Shaping a minibinder for a Bacillaceae N-acetyltransferase domain

The target is an N-acetyltransferase domain-containing protein from Bacillaceae: MVTKDNKHQRIGTCGYDCWDRTNNIAEIGYDLGYEYWGQGYMKETLISAIESGFNNMALNRITAYVALGNINSTRLLERLGFKNEGIYRDKHLFRGKYYDHYSFSLLKSDWYQLRN

The starting design is a 71-residue minibinder: MKIKKKYEVPISPEDKEIAEKMAKSLIKAFVKAAGDKEDYEANVIVTKDGRLIAAVSDKDGNELSLELKLR

Here is the predicted structure of the unmutated complex.
């Protein structure tokens, strides 16, 4: 993503990491920093990434980790059909304090049931 | 709409197919969100460190991107 002046802001980015080609799993990450202007784009970008993961990468399962205080990300993942599978305790260290993260997952079968 | 491609390293046919399909999916998402216009530019890049980047932008500089580490 390229940063420009305020009139040419990047809308968002997402991506996959930790692609386990044996078990057909990958971790999805995305930037949630702004909501005033590109929120529809971020949702559509995630939908595109999820479809690509299931169809083009042959994934069976997509994982996402979200800090517990990040309500906007939690709600977005839930609207897209992700399931909260629990909490990774002390996953992130920041300024001398540890923070918990939710572990979310989405299965291919869940995705296509939702979209019919 | 036209897709420009730049592969900085050789990629397997399987990974090339993934890159092209991801770019098409991203273009579809961008058009759905931003409206159908002729001025969109789409790029697919595979970097030297093996990252696939698919990006769509308009003439105003608004950009949406999707990244995947192939390795």
């Amino acid at each position: 993503m390229v940063t420009k002046d305020n009139k040419h802001q990047r809308i968002g980015t997402c991506g996959y990491d930790c692609w386990d080609r044996t078990n057909n799993i990958a971790e999805i990450g995305y930037d949630l920093g702004y909501e005033y202007w590109g929120q529809g784009y971020m949702k559509e970008t995630l939908i595109s990434a999820i479809e690509s993961g299931f169809n083009n990468m042959a994934l069976n399962r997509i994982t996402a980790y979200v800090a517990l205080g990040n309500i906007n990300s939690t709600r977005l993942l839930e609207r897209l059909g992700f399931k909260n599978e629990g909490i990774y305790r002390d996953k992130h260290l920041f300024r001398g304090k540890y923070y918990d993260h939710y572990s979310f997952s989405l299965l291919k079968s869940d995705w296509y049931q939702l979209r019919n | 709409m036209k897709i420009k491609k730049k592969y900085e390293v050789p990629i397997s046919p399987e990974d090339k197919e993934i890159a092209e399909k991801m770019a098409k999916s991203l273009i579809k998402a961008f058009v759905k969100a931003a409206g159908d216009k002729e001025d969109y530019e789409a790029n697919v890049i595979v970097t030297k460190d093996g990252r696939l980047i698919a990006a769509v932008s308009d003439k105003d500089g608004n950009e949406l991107s999707l990244e995947l580490k192939l390795r």

The site on the target includes a strand from G12 to Y16, flanking loops that carry R10, I11, W19 and R21, and a helical surface that includes Y41, E44, T45, S48 and M57. All structures and outcomes here are computed predictions about the interface, not measurements.

The starting design, which has no reliable docking position, is the first lead. Each candidate is built on the current lead and compared with it, and substitutions always refer to the binder.

Problem: What does D15N/A29K/L70N do? It changes two residues in the binder's first helix and one in a loop, none with established contacts.

Solution: It ranks worse. Neither version docks convincingly, so contacts cannot explain why.

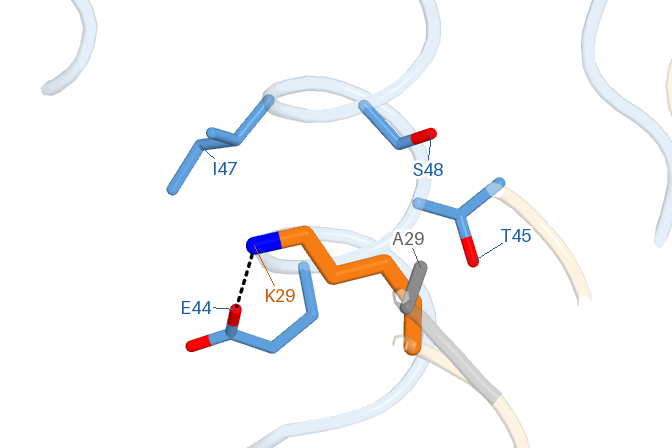
A29K near target E44, T45 and S48, with the old side chain gray, the new one orange and target residues blue. The close-ups each come from a single predicted structure, whose polar contacts are dashed; the text follows the consensus of the predictions, so the two can differ.

Problem: How does I18M/D60N/E67V fare, altering the helix and removing negative charges from a loop and the fourth strand?

Solution: It is predicted to be neutral, and the binder's placement remains uncertain.

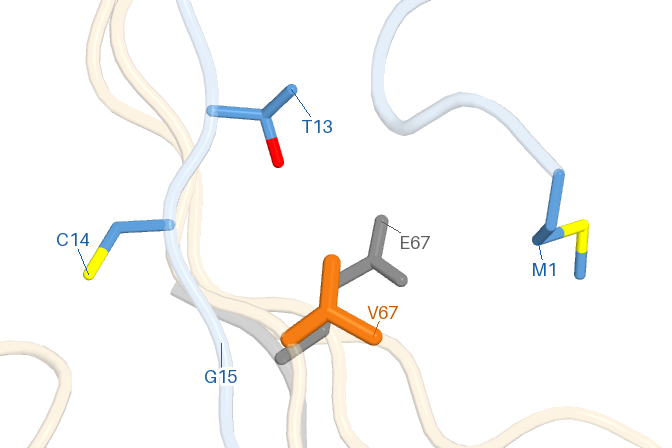
E67V near target T13, C14 and G15.

Problem: What about L26A/F30L/L66N, which shrinks two helix side chains and makes a strand position polar?

Solution: It ranks about the same and is not kept. In this model, binder L30 rests against target G12, T13 and T45, while A26 grazes the site and N66 finds no consistent partner.

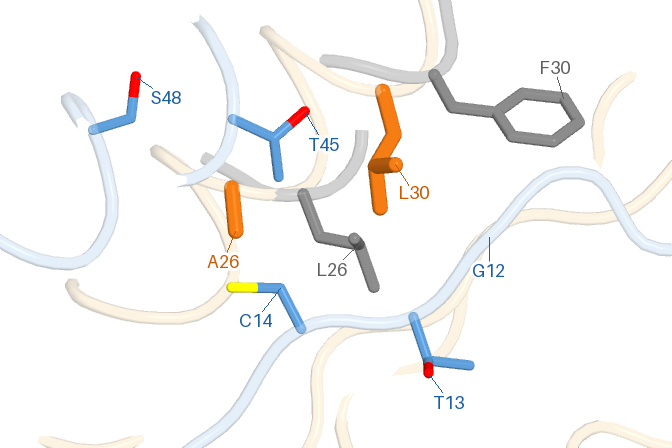
F30L and L26A near target G12, T13, C14, T45 and S48, with the old binder overlaid on the new pose.

Problem: What follows from S25N/L26K/L64F, which brings an amide and a positive charge to the helix and a ring to the fourth strand?

Solution: It is predicted to be deleterious. No dependable binding arrangement emerges to suggest a cause.

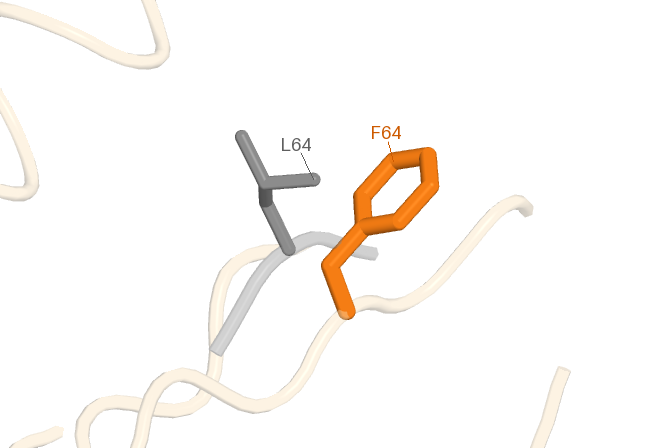
L64F with the old binder overlaid on the new pose and no target residue close enough to draw.

Problem: Does the conservative set M22L/V46L/S65T, spread over the helix and two strands, change anything?

Solution: The ranking is essentially unchanged, and docking stays unresolved.

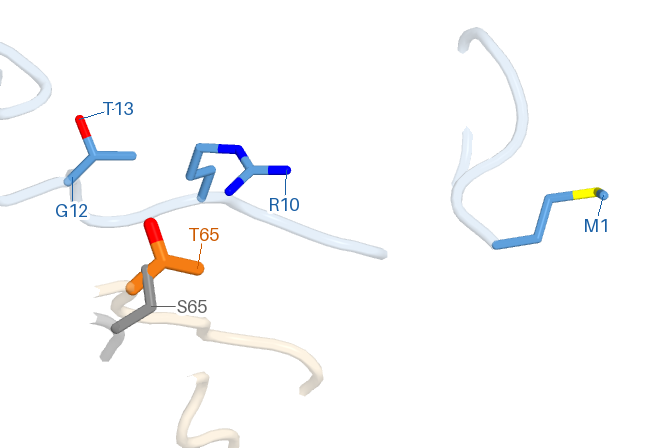
S65T near target R10, G12 and T13.

Problem: What happens when N62Y alone places an aromatic ring on the fourth strand?

Solution: It is predicted to be tolerated. Binder Y62 lies against target I11 and Y41, but this brings no clear advantage, and the starting design remains the lead.

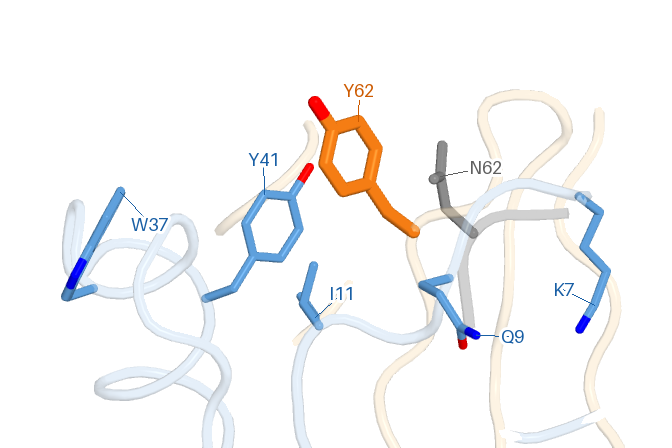
N62Y near target I11, W37 and Y41.

Problem: How does L26H fare, trading a helix leucine with no defined partners for a polar ring?

Solution: It ranks far better and becomes the current lead. The binder now has a defined position, with its helix and fourth strand against the target. Yet H26 only brushes target T45 and S48, so its contacts do not explain so large a gain. Histidine may suit those hydroxyl-bearing neighbours better than leucine, though that is only an inference.

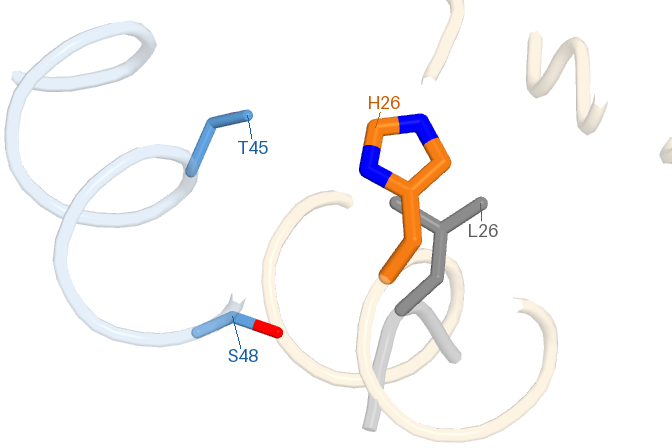
L26H near target T45 and S48.

Problem: With H26 in place, what does A29G/L64R/L66V do? Binder A29 skims target E44, T45 and S48, L64 sits against I11, G12 and T45, and L66 meets C14.

Solution: It is predicted to destabilize the complex greatly, and the defined docking is lost. Arginine may bring charge into a snug packing site, glycine may loosen the helix, and valine has less reach, but their effects cannot be separated.

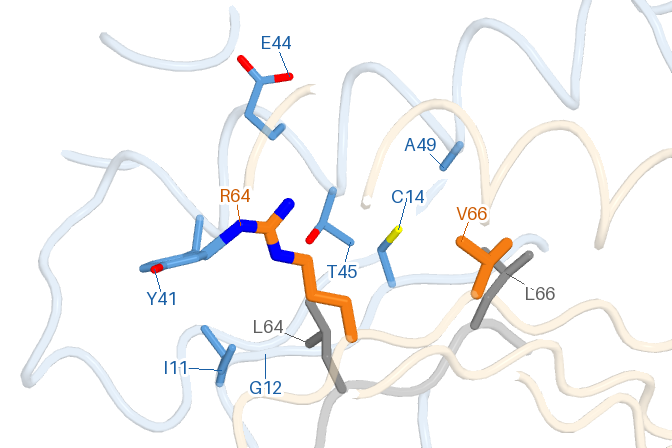
L64R and L66V near target I11, G12, C14 and T45.

Problem: What comes of reversing charges with E41K/E67K/R71E? Binder E41 has no regular partner, and R71 lies near the similarly charged target R21. Binder E67 forms a salt bridge with target R10 and backbone hydrogen bonds with C14 and Y16.

Solution: The candidate ranks far worse and no longer docks reliably. Repulsion between K67 and target R10 could contribute, outweighing any relief at position 71.

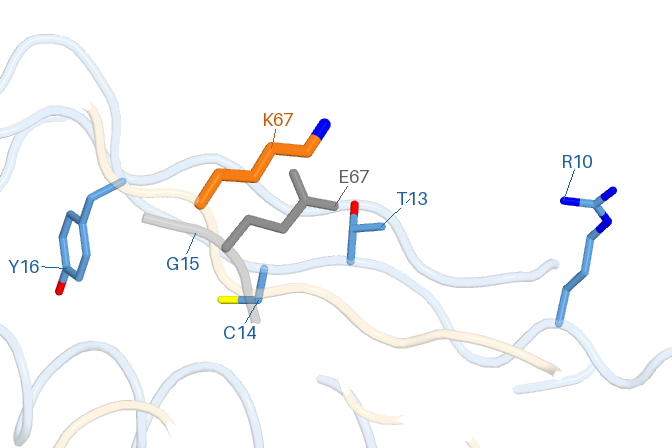
E67K near target R10, C14 and Y16.

Problem: What is the effect of K69N, at a strand position that lightly touches target Y16 and W19?

Solution: It is predicted to be neutral and is not carried forward. N69 hydrogen-bonds to target D17, and binder E63 gains backbone bonds to target R10 and G12, while pairing with target Q9 is lost. The gains and losses may cancel.

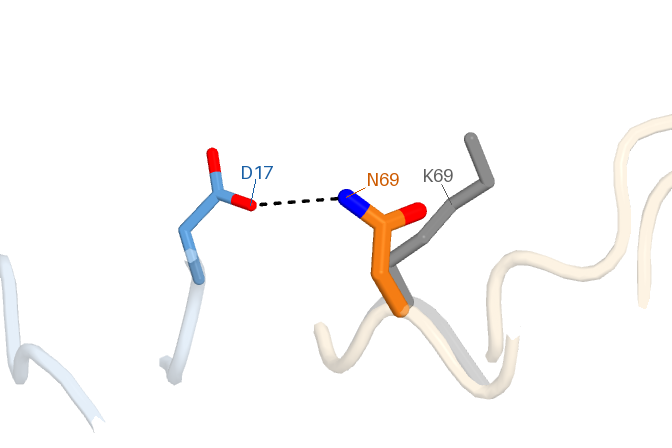
K69N near target D17.

Problem: How does L68H fare, replacing a strand leucine nestled against target W19 and M57?

Solution: It is predicted to be highly damaging, leaving the binder without a settled position. This single substitution suggests that the tryptophan and methionine need a nonpolar partner, a role histidine fills poorly.

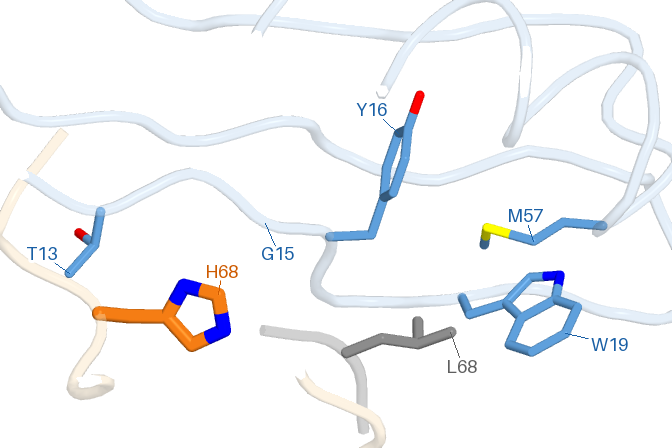
L68H overlaid on the earlier pose, near target Y16, W19 and M57.

Problem: What about I18Y/L66I/E67V? Binder I18 leans on target W19 and L66 on C14, while E67 pairs with the target strand and with R10.

Solution: It ranks far worse, and docking again becomes uncertain. Valine cannot keep the salt bridge, and the bulky tyrosine or differently branched isoleucine may fit badly. E67V appeared earlier in a neutral candidate, but there was then no defined interface to disrupt.

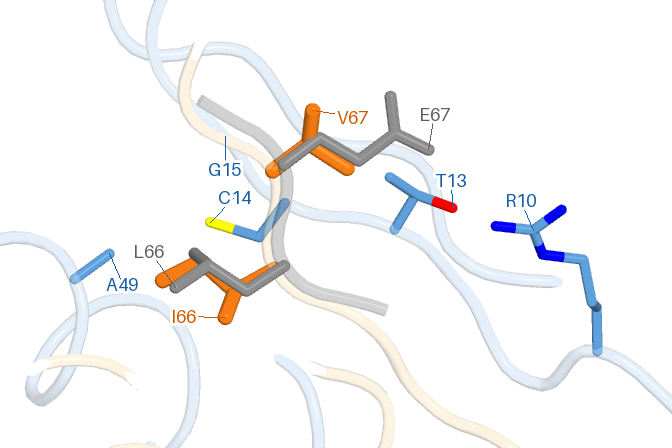
E67V and L66I near target R10, C14 and A49.

Problem: What does trimming side chains with I18V/S25G/L70V do? Binder I18 contacts target W19, S25 hydrogen-bonds to S48 and S52, and L70 has a backbone hydrogen bond with R21.

Solution: It is predicted to be strongly deleterious. The backbone bonds survive, but V18 contacts target N56 instead of W19, and G25 loses the bond to S52. Those losses, along with glycine's flexibility in a helix, may outweigh new contacts at binder H26 and A29.

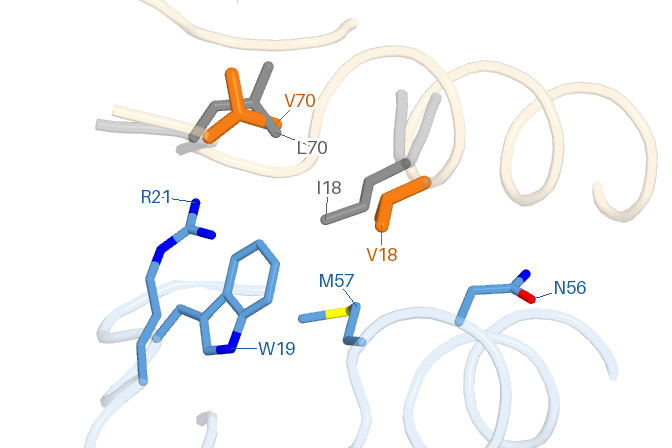
I18V and L70V near target W19, R21, N56 and M57.

Problem: Does E41M matter, at a second-strand position with no lasting target contact?

Solution: It ranks about level with the current lead, which stays. Methionine also finds no steady partner, probably explaining the indifference.

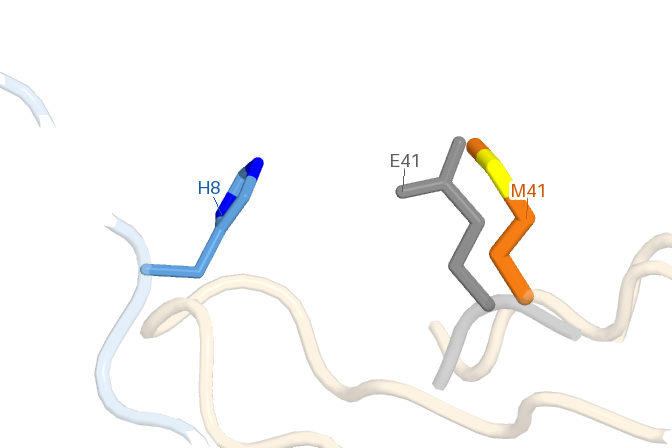
E41M near target H8.

Problem: How does I11L/K32R/L66F fare? The binder's I11 is a loop residue without a consistent partner, its K32 packs and forms a salt bridge with target E44, and its L66 touches target C14.

Solution: It is predicted to stabilize the complex and becomes the current lead. R32 keeps the salt bridge, L11 stays unengaged, and F66 now lies against target G15, Y16 and A49. The ring plausibly fills room beside the small glycine and alanine, although no candidate tests it alone.

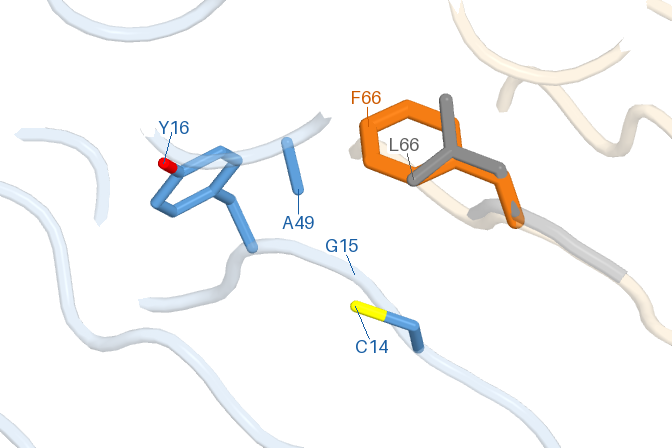
L66F near target C14, G15, Y16 and A49.

Problem: What follows from S25D/A33W/F66Y? Binder S25 has a backbone hydrogen bond with target S48, A33 sits against Y41 and E44, and F66 covers G15, Y16 and A49.

Solution: It ranks worse, even though D25 adds hydrogen bonds to target S52 and N56. W33 meets target G40 and Y41 as binder A34 loses Y41, and Y66 trades target A49 for C14. Partly burying polar groups or accommodating tryptophan may cost more than the new bonds return.

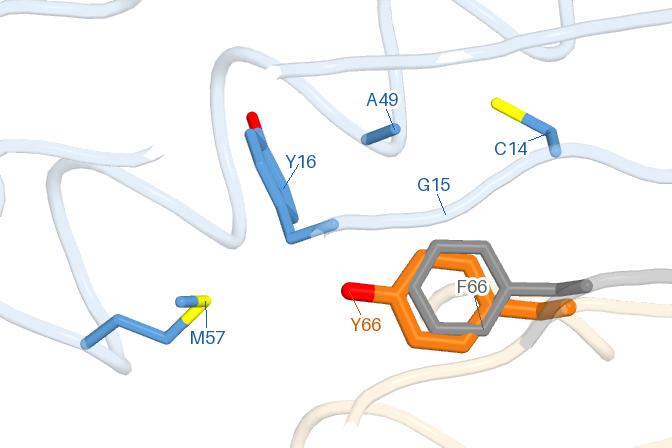
F66Y near target C14, G15, Y16 and A49.

Problem: What does A29S/A33L/E41Q do? Binder A29 grazes target E44, T45 and S48, A33 contacts Y41 and E44, and binder E41 has no stable partner.

Solution: It is predicted to be tolerated, without displacing the lead. L33 keeps both contacts and adds a backbone hydrogen bond with target Y41, while S29 remains marginal and Q41 unengaged. Binder A34 loses Y41 and the strand contacts rearrange, suggesting an even trade.

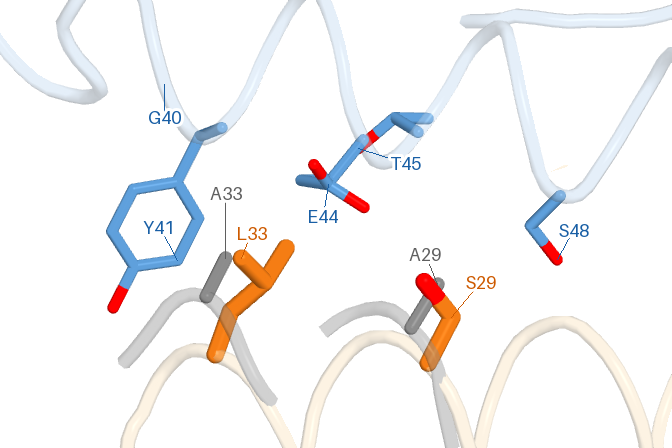
A33L and A29S near target Y41, E44, T45 and S48.

The best design overall carries I11L/L26H/K32R/L66F. It ranks far better than the start and has a confidently predicted interface.

Its sequence is: MKIKKKYEVPLSPEDKEIAEKMAKSHIKAFVRAAGDKEDYEANVIVTKDGRLIAAVSDKDGNELSFELKLR

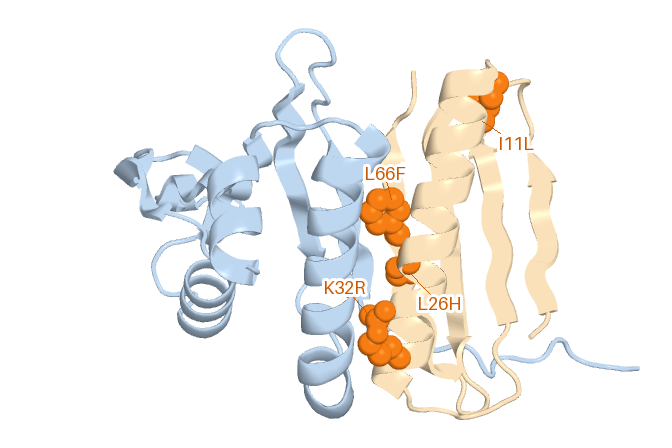
The final complex, with the target pale blue, the binder pale orange and side chains that differ from the start as orange spheres.

The predictions favor a binder that pairs a strand with the target's backbone and lays a helix alongside. Binder G61, E63, S65 and E67 supply backbone hydrogen bonds along target Q9 to Y16. Between them, nonpolar side chains do much of the packing: L64 against target I11, G12 and T45, F66 against G15, Y16 and A49, and L68 against W19 and M57. Glutamate appears preferable at 67, though its salt bridge is absent from the final model.

On the binder's helix, the predictions favor histidine at 26, the one gain traced to a single substitution. The best model also has hydrophobic I18 against target W19, M22 against Y16 and M57, serine at 25 beside S48, and F30, A33 and A34 around Y41. Binder D15 and R32 complement the charges of target R21 and E44.

The clearest thing to avoid is a polar ring at 68. Combined substitutions also argue, less directly, against positive charge at 64 or 67, valine or isoleucine at 66, and glycine in the helix. Extra hydrogen bonds alone do not ensure better predicted binding.